# Side-chain swaps in a nanobody designed against a Roseburia response regulator

The target is a response regulator from Roseburia, possibly a single domain of the full protein. The site spans helices and neighbouring loops, where aromatic side chains lie among charged and polar ones. The binder is a nanobody (VHH). All structures and binding effects described here come from computation, not from measurement.

Target sequence: MCILIYEEDRKRRTMLERTIMQYERKKEFAIKVKSFDDAQEAFLHAQQNHIEAAFISMEDRYGHGFFLAKKLKKKNPHLNLIPMSMEPRFEKELMNMHISGYLAGLCTKGKILEELENLRY

Starting nanobody: QVKLQQSGGGLVQPGGSLRLSCAASESVDGDYQMGWYRQAPGNQRELVATILSDGATNYADSVKGRFTISRDNAKNTVYLQMNNLEPGDTAVYYCNLYAWATDDQFLDYWGQGTQVTVSS

Here is the predicted structure of the unmutated complex.
Amino acid sequence: MCILIYEEDRKRRTMLERTIMQYERKKEFAIKVKSFDDAQEAFLHAQQNHIEAAFISMEDRYGHGFFLAKKLKKKNPHLNLIPMSMEPRFEKELMNMHISGYLAGLCTKGKILEELENLRY
Amino acid sequence: QVKLQQSGGGLVQPGGSLRLSCAASESVDGDYQMGWYRQAPGNQRELVATILSDGATNYADSVKGRFTISRDNAKNTVYLQMNNLEPGDTAVYYCNLYAWATDDQFLDYWGQGTQVTVSS
Repeated sequence: MCILIYEEDRKRRTMLERTIMQYERKKEFAIKVKSFDDAQEAFLHAQQNHIEAAFISMEDRYGHGFFLAKKLKKKNPHLNLIPMSMEPRFEKELMNMHISGYLAGLCTKGKILEELENLRY
Repeated sequence: QVKLQQSGGGLVQPGGSLRLSCAASESVDGDYQMGWYRQAPGNQRELVATILSDGATNYADSVKGRFTISRDNAKNTVYLQMNNLEPGDTAVYYCNLYAWATDDQFLDYWGQGTQVTVSS
């Protein structure tokens, strides 16, 4: 299973990576995670690789996370898309994209684990 | 290469209105984002409003209900209508065009900036 993370904040990005690594240790299948602090690099990776899930920050400085989410979902309508935001952003538009989950407010290990359990293959 | 020409701006009293314009030198095919960002002295540049090629819009919480972003496709121009202006809206406003080509190319163009000053 391949997971993409787009998050500009290094601490949140690291916590997501570590939580996924801990989750993988309890599973019978491998999980590959690739994380990015740049939306263009994330998009280029997704063009070259099949991605089953994407955790995408909506709090990036220039609003590129929403644009990334739309392009990824257009390319793969079955993508497990999990937007992340402290403050509500793009709520109406995200609902129209058939998102798989949503990390609202403080991003905790418990919330991340719940979203990982809800992923669809 | 796309050039962004900004117009509008200036000095206005609190409660007043201004309209900013941003004209692209040529049309961009495919998916893109255009938007407005602002920077006050001593602060980082922050998002104000964006509009995607499919018409989806986003606004910063501080401007929701007061500002409206719109696009005239025939003129390759994006507008920001700013109503009920407050002193906290004082900043240099920048237009941006952001697009990704499917073949590893990406476009990120900025306008020259225009000053908006809200003071009594």

Numbering runs sequentially along each chain and follows no antibody scheme. In the starting model, binder W100 in CDR3 lies against target A39, Q40, F43, F67, L68 and K71, and binder Y98 rests on target H64 and F67. Binder D31 and D54 pair with target lysines, while framework residues Y37, L47 and W110 surround target Y62. Every swap is made in the binder.

Trial 1. Together, N58T in CDR2 and W100M in CDR3 render the binder more potent at binding the target, as predicted against the starting design. The flexible methionine touches target F67, K70 and K71, a smaller patch than the tryptophan covers. Position 58 gives up its packing on target F90 and only grazes target R89. The binder also shifts: its L52 reaches target F90, and its D31 trades salt bridges with target K71 and K74 for one with K70. The gain may come from this reseating, and neither swap can be credited alone. Both are carried forward.

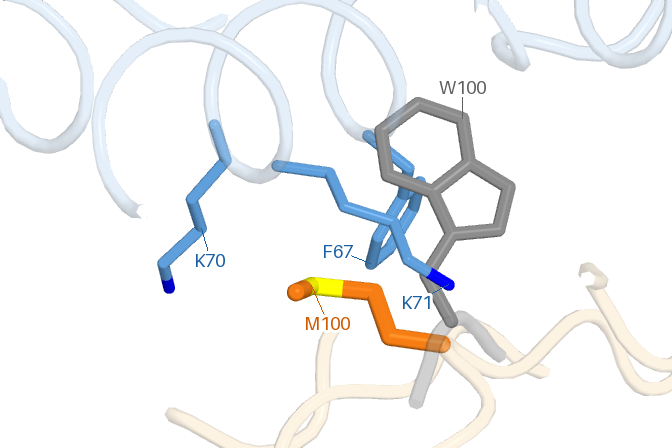
W100M beside target F67, K70 and K71, with the earlier binder overlaid on the new pose and the old side chain in gray, the new one in orange and target residues in blue. Each close-up shows one of several predicted models, with close polar atoms joined by dashes; only those that persist from model to model count as bonds in the text.

Trial 2. When introduced into the best design so far, Y98S in CDR3 is predicted to impair binding. The tyrosine ring packs on target H64 and F67, whereas serine makes hydrogen bonds to H64 and the backbone of target Y62. Binder Q33 and Y37 lose their own hydrogen bonds to that backbone. A small polar group appears to be a poor substitute for a ring here, and Y98 stays.

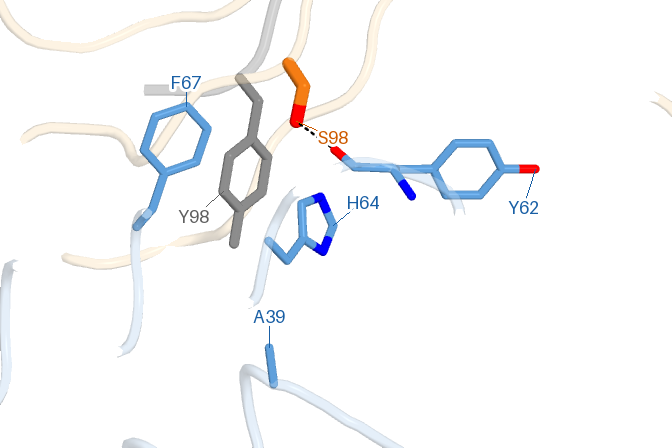
Y98S with target A39, Y62, H64 and F67.

Trial 3. Introduced into the best design so far, A101Y and D108S, both in CDR3, produce a large loss in computed binding. The original residues only brush target K71 and H64, respectively, and neither replacement holds a steady contact. Binder M100 comes away from target F67 and K70, and binder L52 from target F90. The effect may be indirect, through the shape of CDR3. Neither swap is kept.

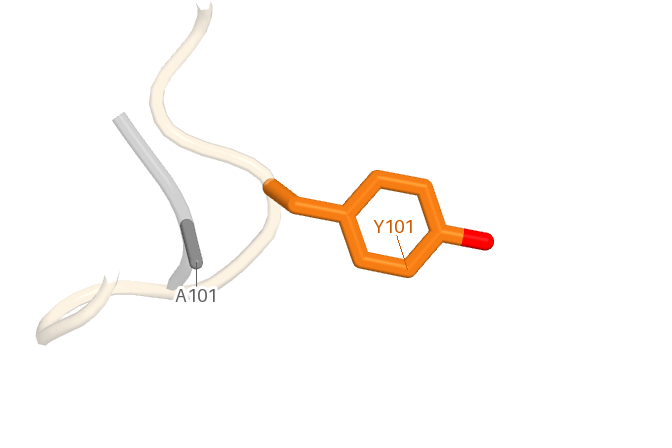
A101Y, with the earlier binder overlaid on the new pose and no target residue near enough to draw.

Trial 4. With T58E in CDR2 and Q105T in CDR3, binding is expected to decrease relative to the best design so far. The glutamate packs on target F90 and hydrogen-bonds to its backbone, but brings a negative charge close to target E93. Position 105 loses a backbone hydrogen bond to target K71 and keeps only a faint contact with target Q40. Either the repulsion or the lost bond could outweigh the new contacts, and the pair is dropped.

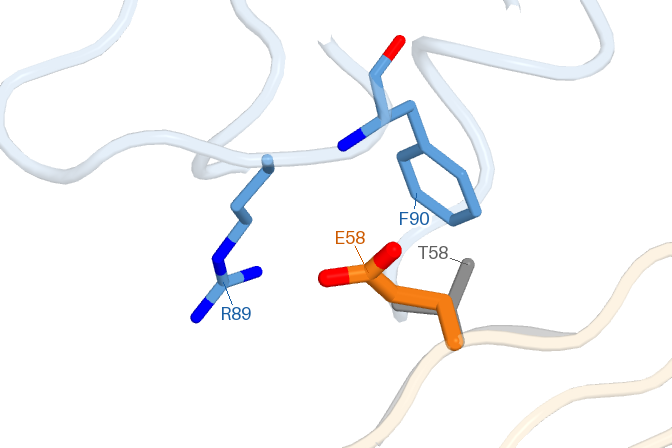
T58E with target R89 and F90, the earlier binder overlaid on the new pose.

Trial 5. D108Q in CDR3 is predicted to destabilize the complex greatly. The aspartate makes only marginal contact with target H64, yet with glutamine the binder has no reliable modelled position on the target. The contacts do not explain this. Since trial 3 also removes this aspartate, it may help to organize the loop. D108 is retained.

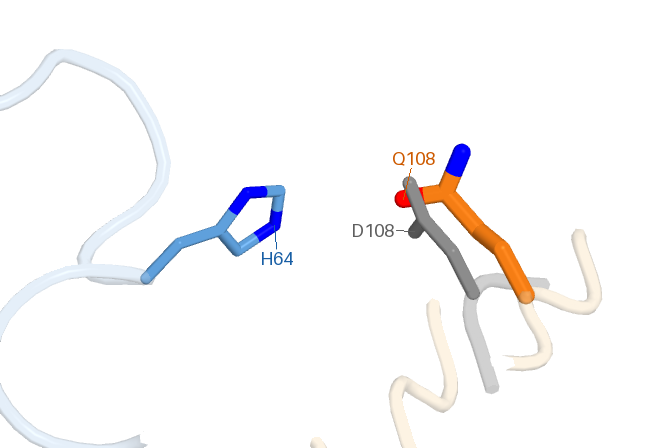
D108Q with target H64.

Trial 6. With Y98H, binding to the target drops sharply, per the model. The tyrosine's packing on target H64 and F67 gives way to a complex too uncertain to interpret. Histidine is aromatic but smaller and more polar, which suggests that this position needs a larger nonpolar face. The swap is discarded.

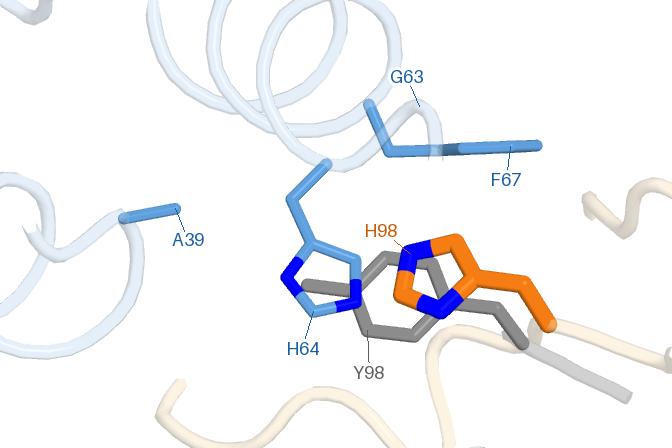
Y98H with target A39, G63, H64 and F67.

Trial 7. D31Q in CDR1 and A56R in CDR2 render the binder far less potent in the prediction. Beforehand, binder D31 forms a salt bridge with target K70 and binder A56 lies at the edge of contact with target E93. The variant cannot be placed with confidence. Removing an acid and adding a base plausibly suits this lysine-rich helix poorly, even with E93 nearby, but the two effects cannot be separated. Neither swap is kept.

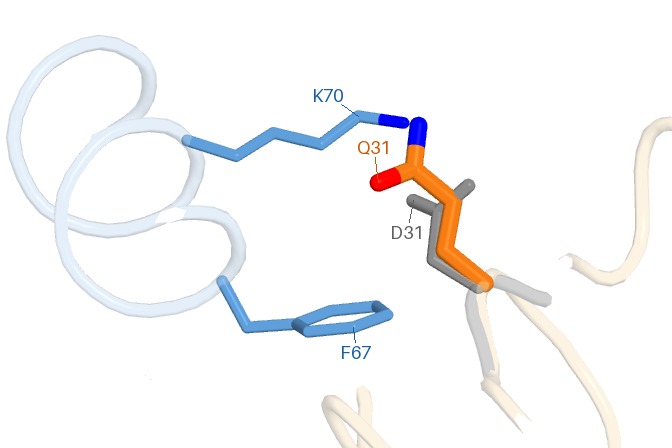
D31Q with target F67 and K70, the variant overlaid on the earlier design's pose.

Trial 8. When introduced together, T58D and Y98F greatly improve predicted binding. Where threonine only grazes target R89, aspartate forms a salt bridge with it and packs on target F90. Unlike the longer glutamate of trial 4, it shows no close approach to target E93. Phenylalanine keeps the packing on target H64 and F67 without the tyrosine hydroxyl.

The binder shifts again. Its D31 returns to target K71 and K74, its L47 packs on target Y62, and its D54 moves away from the like charge of target E93. Better charge pairing and a less polar ring may both contribute. Both swaps join the best design so far.

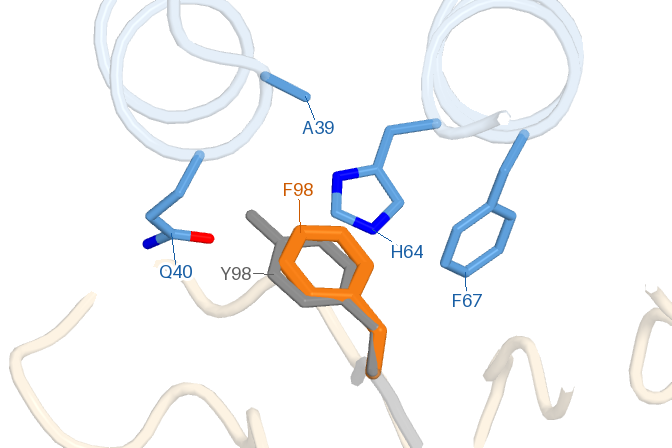
Y98F with target A39, Q40, H64 and F67, the earlier binder overlaid on the new pose.

Trial 9. Introduced into the best design so far, T50W in CDR2 and F98M produce a large predicted loss in binding. Binder T50 only skims target Y62, and binder F98 lies on target H64 and F67. No dependable arrangement emerges for the variant. Tryptophan may crowd the space around Y62, or methionine may fail to replace the flat ring. Both swaps are set aside.

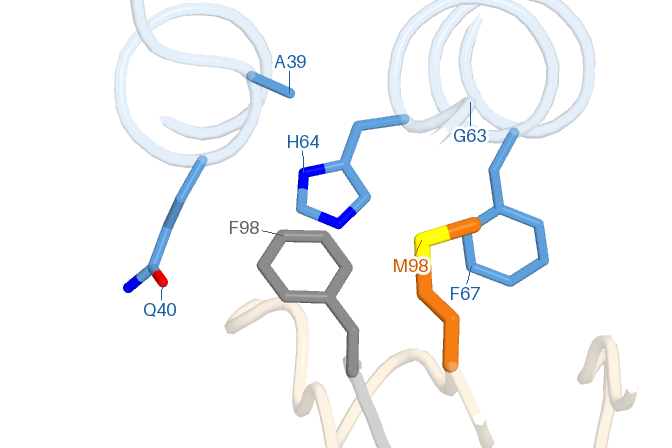
F98M with target A39, Q40, G63, H64 and F67.

Trial 10. With F98Y and A99L in CDR3, binding is expected to decrease greatly. The restored tyrosine still packs on target H64 and F67, and leucine, like the alanine before it, makes little contact. Elsewhere, binder D31 loses its salt bridge to target K74, binder Q33 leaves target F67, and binder L47 leaves target Y62. The hydroxyl or the added bulk may disturb the seating, so this is not a clean comparison of tyrosine with phenylalanine. F98 and A99 stay.

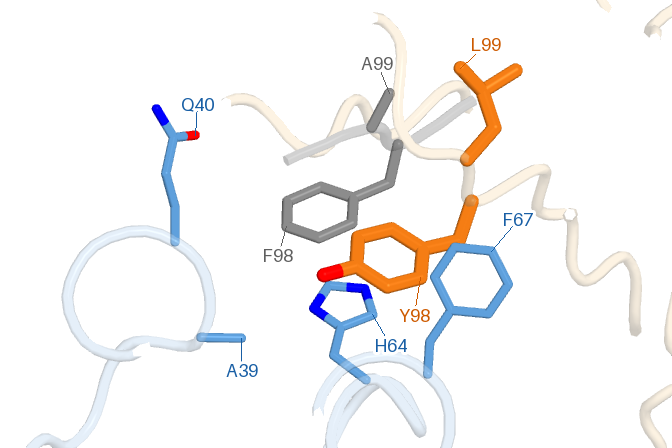
F98Y and A99L with target A39, Q40, H64 and F67.

Trial 11. Q33H in CDR1 and D103Y in CDR3 leave the predicted stability of the complex about unchanged. Glutamine hydrogen-bonds to the backbone of target Y62 and packs on target F67. Histidine bonds to the backbone of target G63 instead and packs on target H64 and F67, apparently an even exchange. Position 103 has no lasting contact with either side chain. The best design so far stands.

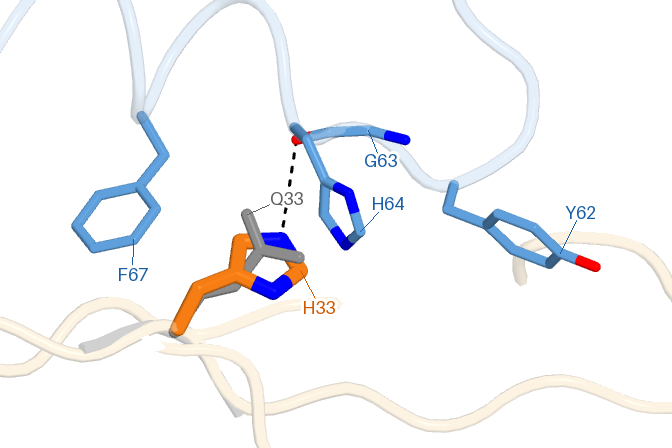
Q33H with target Y62, G63, H64 and F67.

Trial 12. With L52I in CDR2 and M100V, modelled binding drops. In the best design so far, binder M100 now spans target A39, Q40, F43, F67, L68 and K71, whereas valine reaches only F67 and K71. Isoleucine keeps target F66 and F67 but exchanges K70 for F90. The pose moves, and binder D31 gives up target K71 and K74 for K70. Valine may be too short for this patch, although the isoleucine could share responsibility. Neither is kept.

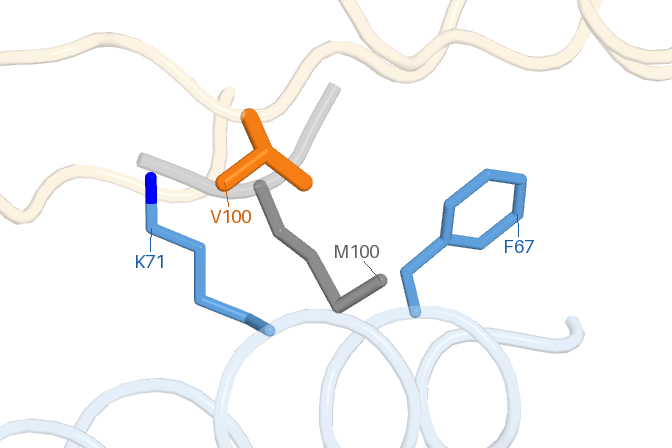
M100V with target F67 and K71, the earlier binder overlaid on the new pose.

Trial 13. L52I and F98D render the binder much less potent at binding the target, according to the model. The original residues together cover target H64, F66, F67 and K70, and the variant's placement is uncertain. Because L52I still allows a defined complex in trial 12, the likelier cause is a short, charged side chain replacing the ring at 98. Both swaps are dropped.

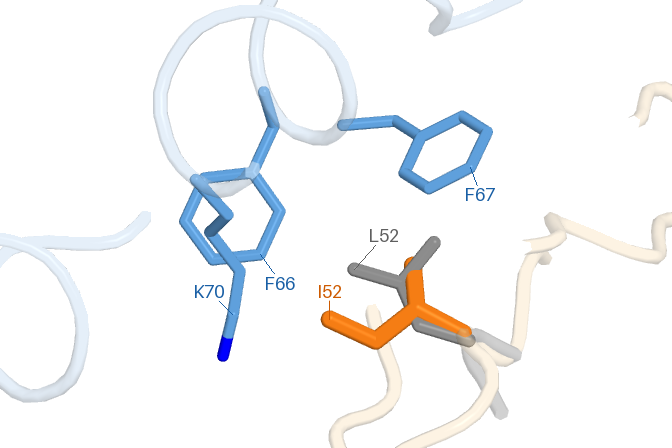
L52I with target F66, F67 and K70, the variant overlaid on the earlier design's pose.

Trial 14. When introduced into the best design so far, F98R and F106E in CDR3 severely impair predicted binding. They remove the rings that pack on target H64 and F67 and on target Q40, respectively, and the model yields no trustworthy complex. Charged groups are costly to bury, which may explain the loss, though neither swap is isolated. Both phenylalanines stay.

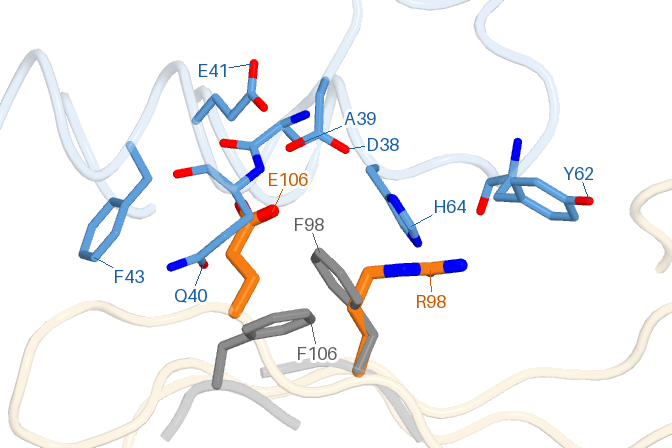
F98R and F106E with target D38, A39, Q40, E41, F43, Y62 and H64, the variant overlaid on the earlier design's pose.

Trial 15. Introduced into the best design so far, A56I in CDR2 produces a gain in predicted binding. Alanine packs only on target F66, while isoleucine also reaches target K70, F90 and E93. The branched side chain probably fills space between the aromatic rings and the hydrocarbon parts of the charged residues, without adding a charge as arginine does in trial 7. The swap is carried forward.

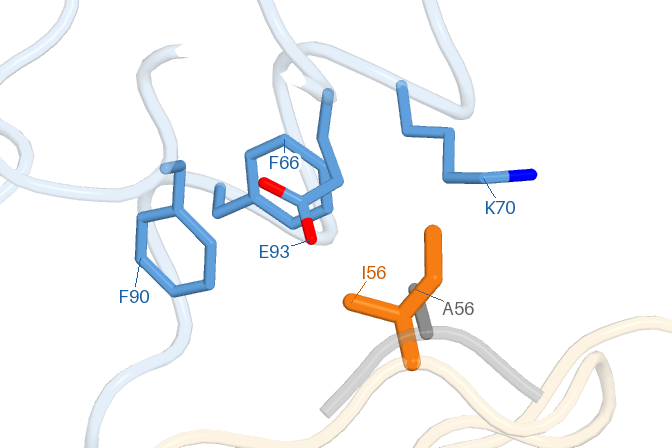
A56I with target F66, K70, F90 and E93.

The best design overall is that of trial 15, which differs from the start by A56I, N58D, Y98F and W100M. Its interface is modelled with confidence, and its predicted binding is far better than that of the starting nanobody.

Final nanobody: QVKLQQSGGGLVQPGGSLRLSCAASESVDGDYQMGWYRQAPGNQRELVATILSDGITDYADSVKGRFTISRDNAKNTVYLQMNNLEPGDTAVYYCNLFAMATDDQFLDYWGQGTQVTVSS

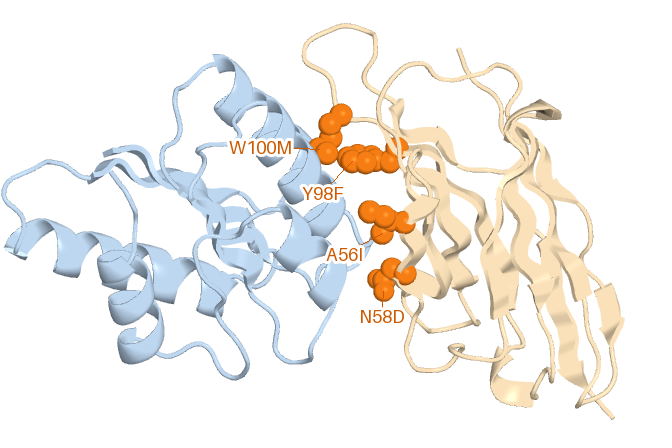
The whole final complex, with the target in pale blue, the binder in pale orange and the side chains that differ from the start as orange spheres.

The predictions favor a binder that covers target F67 and its neighbours with nonpolar side chains: phenylalanine at 98 against target H64 and F67, a long, flexible methionine at 100 reaching toward target F43 and L68, and leucine at 52 and isoleucine at 56 around target F66. Acids at binder positions 31, 54 and 58 complement target K71 and K74, K70, and R89, respectively. Binder Y37, L47 and W110 enclose target Y62, and either glutamine or histidine appears able to supply a hydrogen bond to the target backbone from position 33.

The predictions disfavor small, polar or charged replacements for the ring at 98, and replacement of binder D108 despite its slight contact. On the weaker evidence of paired swaps, they also argue against shortening residue 100, adding bulk at 50, 99 or 101, removing the acid at 31, and placing a negative charge near target E93.